# Fitting a minibinder to a bacterial signalling protein

A lone tryptophan sits on a helix of our target, a two-component hybrid sensor and regulator from Sandaracinus amylolyticus. The sequence used here may be just one domain of that protein.

Target: MQLEGITALVVDDHRDTLELAGMVLEWDGAHVLEAKSAEEALKLLDRNVVDVVVCDIYLPRLDGRAFVRELRRRHDQKREIPALAVSGDADPERVQLALDAGFDKFQAKPLDTDVLVEQVRRLVGR

Starting binder, 64 residues: SDEEKAALRKLLEEMKEEIEEAKENGEDVDELLEEARPDVAEIFPDPATVDAFLEAVGKKFAAQ

Co-folded model of the target and the binder:
């Protein structure tokens, strides 16, 4: 399994995307933590080992760009956790804004599950 | 504890078994995947998510 021993945090307020992404990553051996909001995701980061984040840009209240800025502002090693942005809006300006906020990679919705696994694998150095 | 997650896992196990049998018997896996579409659509209301799920299952468990 390509992701054995990896803990992935998946952040999306849409249940369908959260479950699909989680299922696919689990198939390749990842342990998946799920959050429906950036606030919940930040709490999970405080309490858990997390090797990679997969985060929707458009979240209620605290959006994905604000989330990743908070992650990058940490004073511990978790600030370096690689982050994959996911969005239905693949406009190049929107992609660049996500990367500027601190995401390492971007994937458009609807999710291509092979691309998801490959991007996560590359982000965690596998 | 989501009944929908349990339903998804159960459907996935059934599809996995059916796909493995279809591969062994030389049957059309693509047809099998399309037969499952209504059941998947009961779990995922978004048609794009249904398409992504079926594509993922086919790639994971089926031969080309």
């Amino acid at each position: 399994m390509q992701l054995e021993g990896i803990t992935a945090l998946v952040v999306d307020d849409h249940r369908d995307t959260l479950e699909l992404a989680g299922m696919v990553l689990e198939w390749d051996g990842a342990h998946v933590l799920e959050a429906k909001s950036a606030e919940e995701a930040l709490k999970l980061l405080d309490r858990n080992v997390v090797d990679v984040v997969v985060c929707d840009i458009y979240l209620p209240r605290l959006d994905g760009r604000a989330f990743v800025r908070e992650l990058r502002r940490r004073h511990d090693q978790k600030r370096e956790i690689p982050a994959l942005a996911v969005s239905g809006d693949a406009d190049p300006e929107r992609v660049q804004l996500a990367l500027d906020a601190g995401f390492d990679k971007f994937q458009a919705k609807p999710l291509d599950t092979d691309v998801l696994v490959e991007q996560v694998r590359r982000l965690v150095g596998r | 504890s989501d009944e929908e997650k349990a339903a998804l896992r159960k459907l996935l196990e059934e599809m996995k078994e059916e796909i493995e049998e279809a591969k062994e018997n030389g049957e059309d896996v693509d047809e099998l995947l399309e037969e499952a579409r209504p059941d998947v659509a009961e779990i995922f209301p978004d048609p794009a998510t249904v398409d992504a799920f079926l594509e993922a299952v086919g790639k994971k468990f089926a031969a080309q």

That tryptophan, target Trp27, meets binder helices 1 and 3, while the binder loop before helix 3 lies by target Arg15 and Asp16. All structures and effects on binding are computed, reflecting a model's assessment of the interface rather than measurement. Each step makes replacements in the incumbent, the best binder so far.

## 1. Glu4→Phe/Phe44→Asp

Problem: What follows from Glu4→Phe/Phe44→Asp, in helix 1 and the loop?

Solution: The design ranks lower. Glu4's salt bridge to target Arg15 and Phe44's packing against target Asp16 are given up together. The new complex cannot be modelled reliably, leaving the cause open.

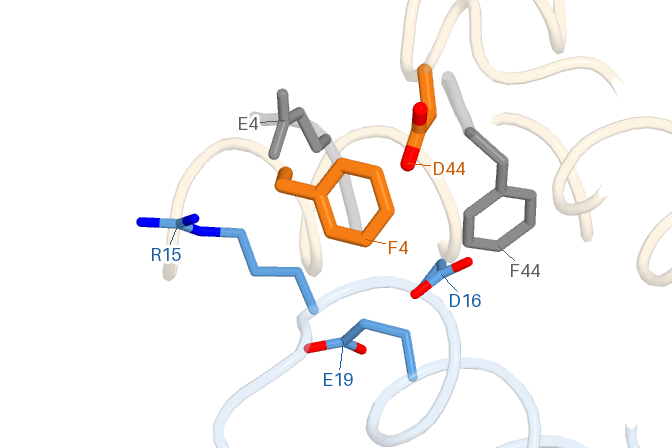
Glu4→Phe/Phe44→Asp near target Arg15, Asp16 and Glu19, with old side chains gray, new ones orange and target residues blue. These views use one predicted model apiece and draw its polar contacts as dashes; some don't hold up in repeat predictions, and the text doesn't count them.

## 2. Lys5→Ser/Ala52→Thr/Val57→Ile

Problem: How do the helices respond to Lys5→Ser/Ala52→Thr/Val57→Ile?

Solution: Predicted affinity holds about level. Position 5 trades a salt bridge with target Glu34 for a hydrogen bond to target Glu19. Thr52 reaches target Leu20, and Ile57 stays against target Trp27. Gains and losses may cancel.

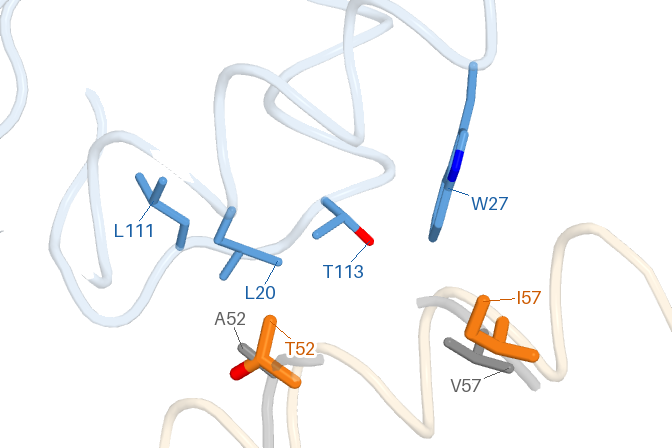
Ala52→Thr/Val57→Ile with target Leu20, Trp27, Leu111 and Thr113.

## 3. Phe44→Ile/Pro45→Lys

Problem: What does Phe44→Ile/Pro45→Lys do in the loop?

Solution: It ranks about the same. Isoleucine rests against target Asp16 as phenylalanine does, suggesting the ring is dispensable here. Lys45 adds a backbone hydrogen bond to that aspartate, without evident benefit.

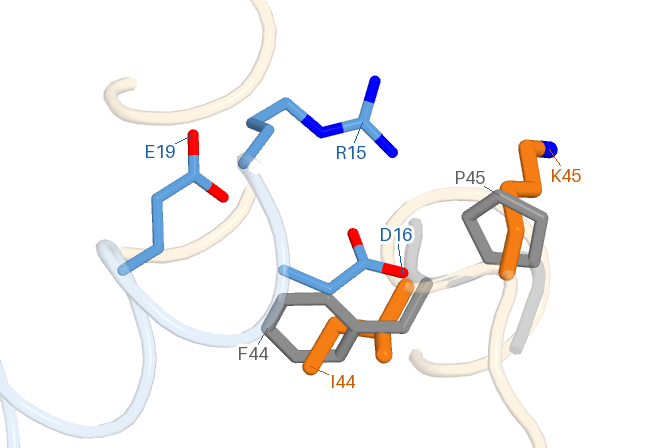
Phe44→Ile/Pro45→Lys beside target Arg15, Asp16 and Glu19.

## 4. Glu4→Arg/Lys5→Arg/Lys60→His

Problem: Where does Glu4→Arg/Lys5→Arg/Lys60→His, with its charge reversal, rank?

Solution: Roughly level with the start, which remains the incumbent. Arg4 pairs with target Asp16 and Glu19 but faces the like charge of target Arg15. Arg5 bridges target Glu26 and Glu34, while His60 forfeits a bridge to target Asp28. Extra salt bridges need not raise predicted affinity.

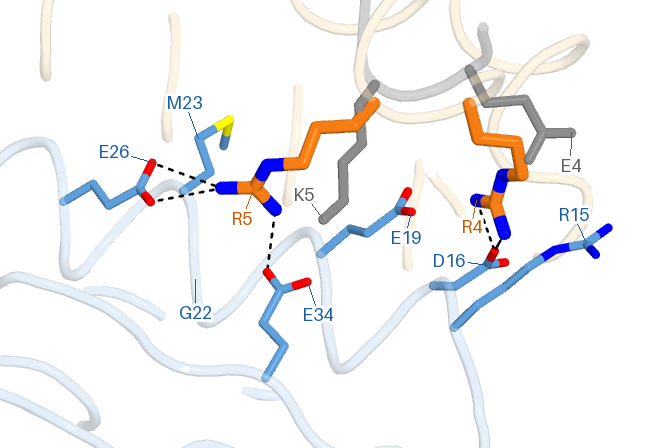
Glu4→Arg/Lys5→Arg with target Arg15, Asp16, Glu19, Glu26 and Glu34.

## 5. Glu4→Arg/Pro45→Asp

Problem: What if the same reversal comes as Glu4→Arg/Pro45→Asp?

Solution: Predicted affinity rises sharply, and this becomes the incumbent. Arg4 bridges to target Asp16. Where proline only grazes the surface, Asp45 forms a salt bridge with target Arg15 and, despite their like charges, a backbone hydrogen bond with target Asp16. Binder Asp46 gains such a bond too. Complementing the target's adjacent opposite charges plausibly helps, though neither replacement is tested alone.

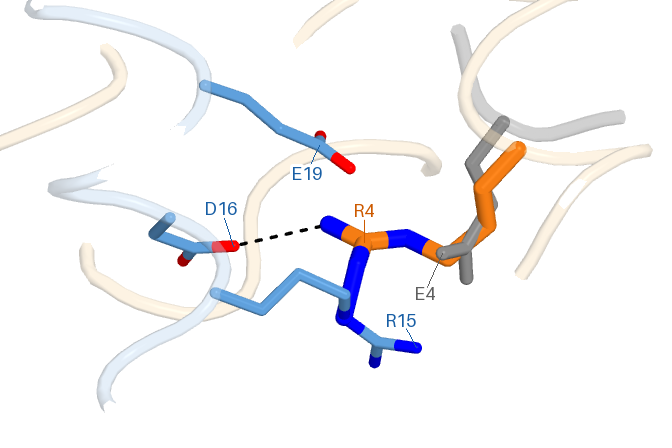
Glu4→Arg beside target Arg15, Asp16 and Glu19.

## 6. Arg4→Lys/Phe44→Leu

Problem: How does the conservative pair Arg4→Lys/Phe44→Leu fare?

Solution: It scores below the incumbent. Both positions still contact target Asp16, but Lys4 lacks arginine's packing against target Arg15, and binder Ala48 leaves target Pro110. Side-chain shape may matter alongside charge.

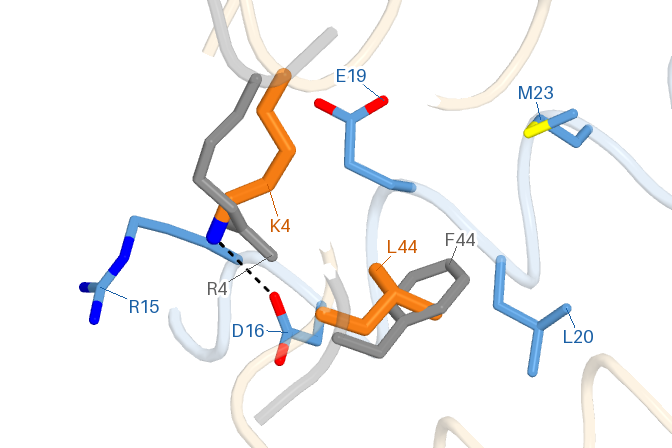
Arg4→Lys/Phe44→Leu among target Arg15, Asp16, Glu19 and Leu20.

## 7. Leu8→Phe/Phe44→Tyr/Lys59→Arg

Problem: What comes of the larger side chains in Leu8→Phe/Phe44→Tyr/Lys59→Arg?

Solution: Predicted affinity falls steeply. Phe8 still meets target Met23, Tyr44 still meets target Asp16, and Arg59 adds a bridge to target Asp112. Binder Ala48 loses target Pro110, but the contacts hardly explain so large a drop.

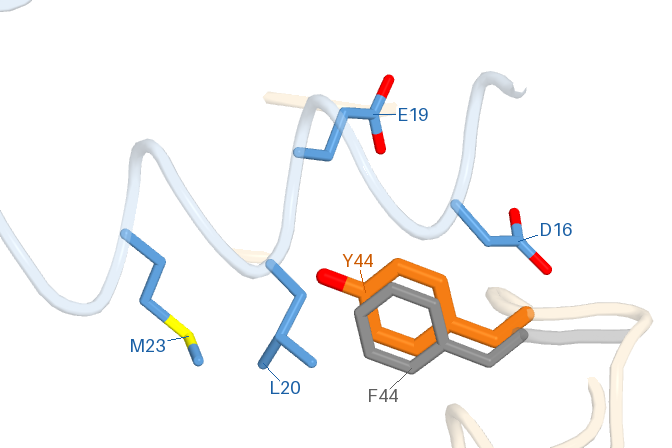
Phe44→Tyr with target Asp16, Glu19, Leu20 and Met23.

## 8. Ala48→Asp/Lys60→His

Problem: Does making helix 3 more negative through Ala48→Asp/Lys60→His matter?

Solution: The rank is essentially unchanged, so the incumbent stays. Asp48 lies against target Pro110 as alanine does. His60 keeps target Trp27 while losing the bridge to target Asp28, which therefore seems expendable.

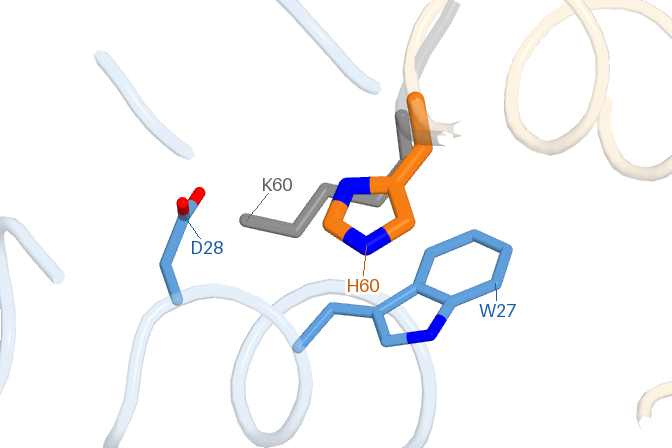
Lys60→His beside target Trp27 and Asp28.

## 9. Phe44→Arg/Ala48→Trp

Problem: What about adding charge and bulk with Phe44→Arg/Ala48→Trp?

Solution: The design ranks worse. Arg44 gains a salt bridge to target Glu19, and Trp48 extends beyond target Pro110 to Thr17, Leu20 and Leu111. However, binder Thr49 loses target Leu20, so the newcomers may disturb the existing fit.

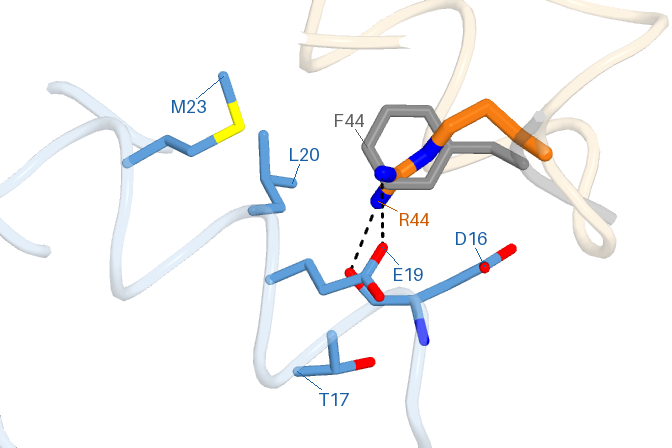
Phe44→Arg among target Asp16, Thr17, Glu19 and Leu20.

## 10. Thr49→Val/Val57→Ala/Lys60→His

Problem: How does Thr49→Val/Val57→Ala/Lys60→His, all in helix 3, compare?

Solution: It scores above the incumbent and takes its place. Val49 keeps threonine's contacts with target Asp16 and Leu20, with a methyl instead of a hydroxyl, which may suit the nonpolar leucine. Ala57 only brushes target Trp27, and binder Ala56 and Phe61 lose their packing on that ring, though His60 retains it. No single replacement can claim the gain.

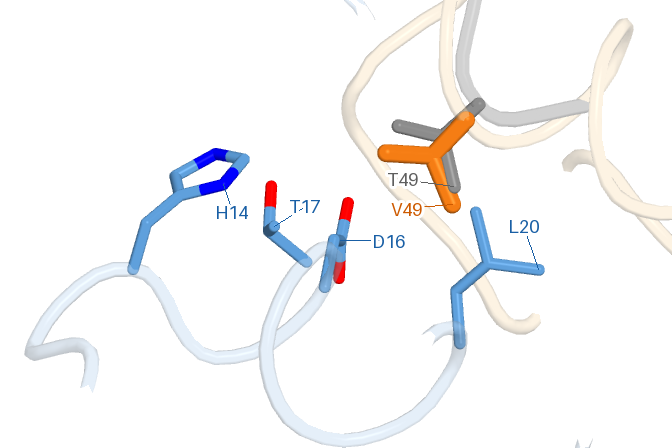
Thr49→Val with target His14, Asp16, Thr17 and Leu20.

## 11. Ser1→Pro/Asp46→Glu/His60→Ser

Problem: What should we expect from Ser1→Pro/Asp46→Glu/His60→Ser?

Solution: It ranks far lower. Terminal Pro1 makes no lasting contact, and Ser60 still touches target Trp27. In the loop, Glu46 gains a hydrogen bond to target His14 but loses aspartate's packing against target Asp16. Its extra length may fit poorly, though the other replacements could contribute.

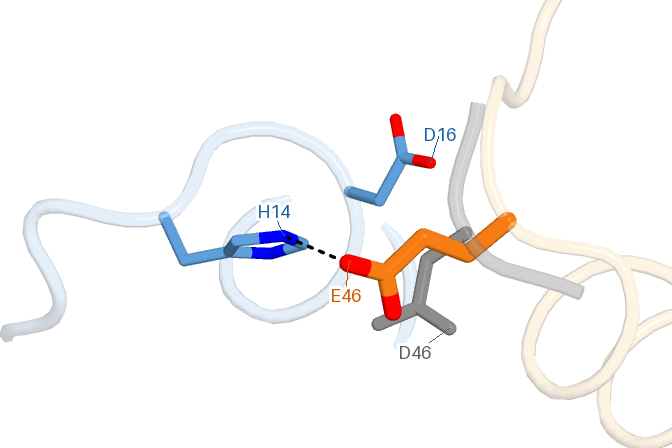
Asp46→Glu beside target His14 and Asp16.

## 12. Ser1→Ala/Val49→His

Problem: Which way does Ser1→Ala/Val49→His move the prediction?

Solution: Predicted affinity falls a long way, and the binder's placement becomes uncertain. In the incumbent, Ser1 merely skims target Glu19 while Val49 nestles against target Asp16 and Leu20, making the bulkier, polar histidine the likelier cause.

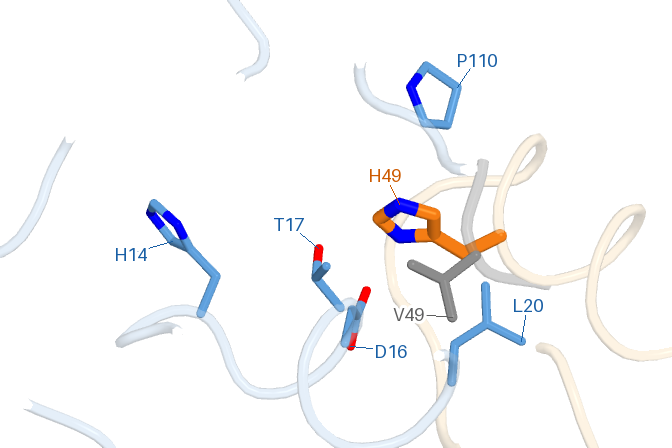
Val49→His near target His14, Asp16, Leu20 and Pro110.

## 13. Phe44→His/Ala48→Phe

Problem: How do the rings of Phe44→His/Ala48→Phe perform?

Solution: They score far below the incumbent, with no dependable bound arrangement to inspect. Polarity beside target Asp16 or bulk against target Pro110 could be responsible, echoing step 9.

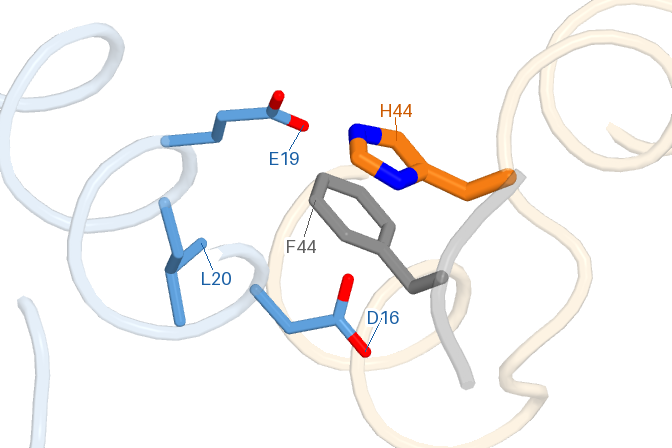
Phe44→His with target Asp16, Glu19 and Leu20.

## 14. Asp46→Asn/Val49→Glu

Problem: What happens when Asp46→Asn/Val49→Glu moves a negative charge from the loop into helix 3?

Solution: The design ranks much worse. Asn46 loses the packing on target His14 and the backbone hydrogen bond to target Asp16. Glu49 hydrogen-bonds to target Thr17 but brings its charge near target Asp16. Both loosening and repulsion are plausible costs.

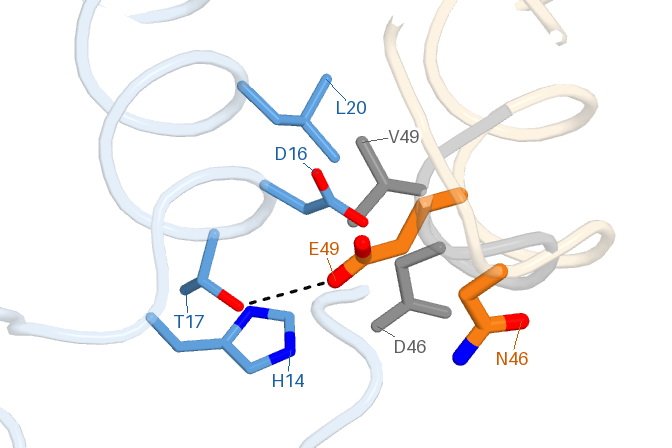
Asp46→Asn/Val49→Glu among target His14, Asp16, Thr17 and Leu20.

## 15. Asp46→His/Val49→Ile

Problem: And what of Asp46→His/Val49→Ile at the same positions?

Solution: Predicted affinity falls. Ile49 preserves valine's contacts. His46 keeps the backbone hydrogen bond but no longer packs against target His14 or Asp16, again suggesting that aspartate fits this loop particularly well.

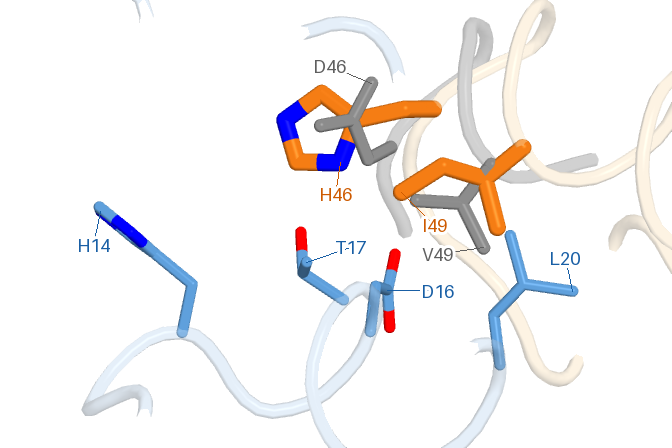
Asp46→His/Val49→Ile beside target His14, Asp16, Thr17 and Leu20.

## 16. Val40→Ala/Ala48→Asp

Problem: Where does Val40→Ala/Ala48→Asp, in helices 2 and 3, land?

Solution: It ranks far higher and becomes the incumbent. Position 40 has no consistent target contact before or after, and position 48 stays against target Pro110. Binder Asp45 even loses its bridge to target Arg15, and binder Phe53 its packing on target Leu20. These contacts do not explain the gain. Since Asp48 also appears in the neutral step 8, Ala40 may help the helices settle, but the backgrounds differ.

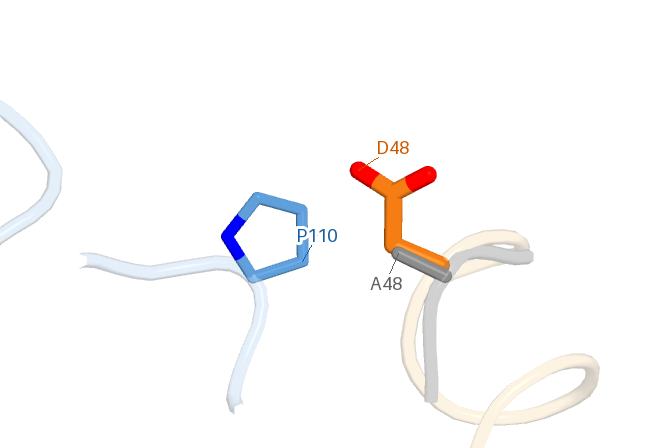
Ala48→Asp beside target Pro110.

## What this target wants

The best design comes from step 16 and carries the replacements of steps 5 and 10 as well. It ranks far above the start, with a confidently predicted interface.

Final binder: SDERKAALRKLLEEMKEEIEEAKENGEDVDELLEEARPDAAEIFDDPDVVDAFLEAAGKHFAAQ

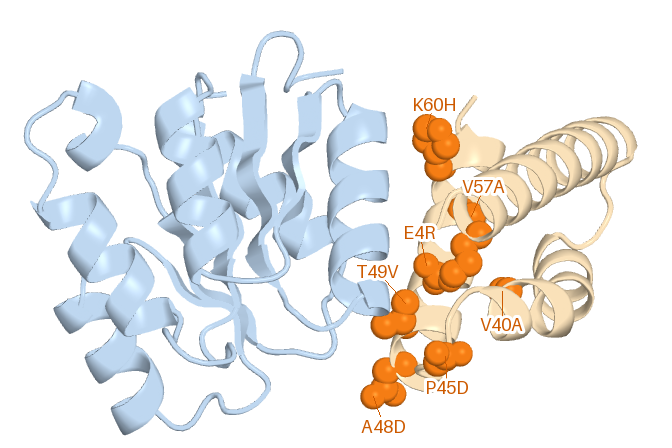
The final complex, with the target pale blue, the binder pale orange and side chains that differ from the start as orange spheres.

The predictions favor a close fit around target Asp16. Binder Arg4 supplies salt bridges to it and to target Glu19. Binder Asp45 and Asp46 make backbone hydrogen bonds to target Asp16, with Asp46 also resting on target His14. Binder position 44 appears to suit phenylalanine, with isoleucine tolerated in one combination, and position 49 a compact, nonpolar valine against target Leu20.

Farther along, hydrophobic binder Leu12 and Phe53 cover target Met23, and binder Leu12 and His60 meet target Trp27. Binder Lys5 and Lys59 pair with target Glu34 and Asp114, respectively. Against target Pro110, binder position 48 accommodates a small alanine or aspartate.

Because replacements always come in groups, the cautions are inferences. The predictions favor keeping binder Asp46 and avoiding polar or charged groups at 44, large aromatic rings at 48, and histidine or glutamate at 49.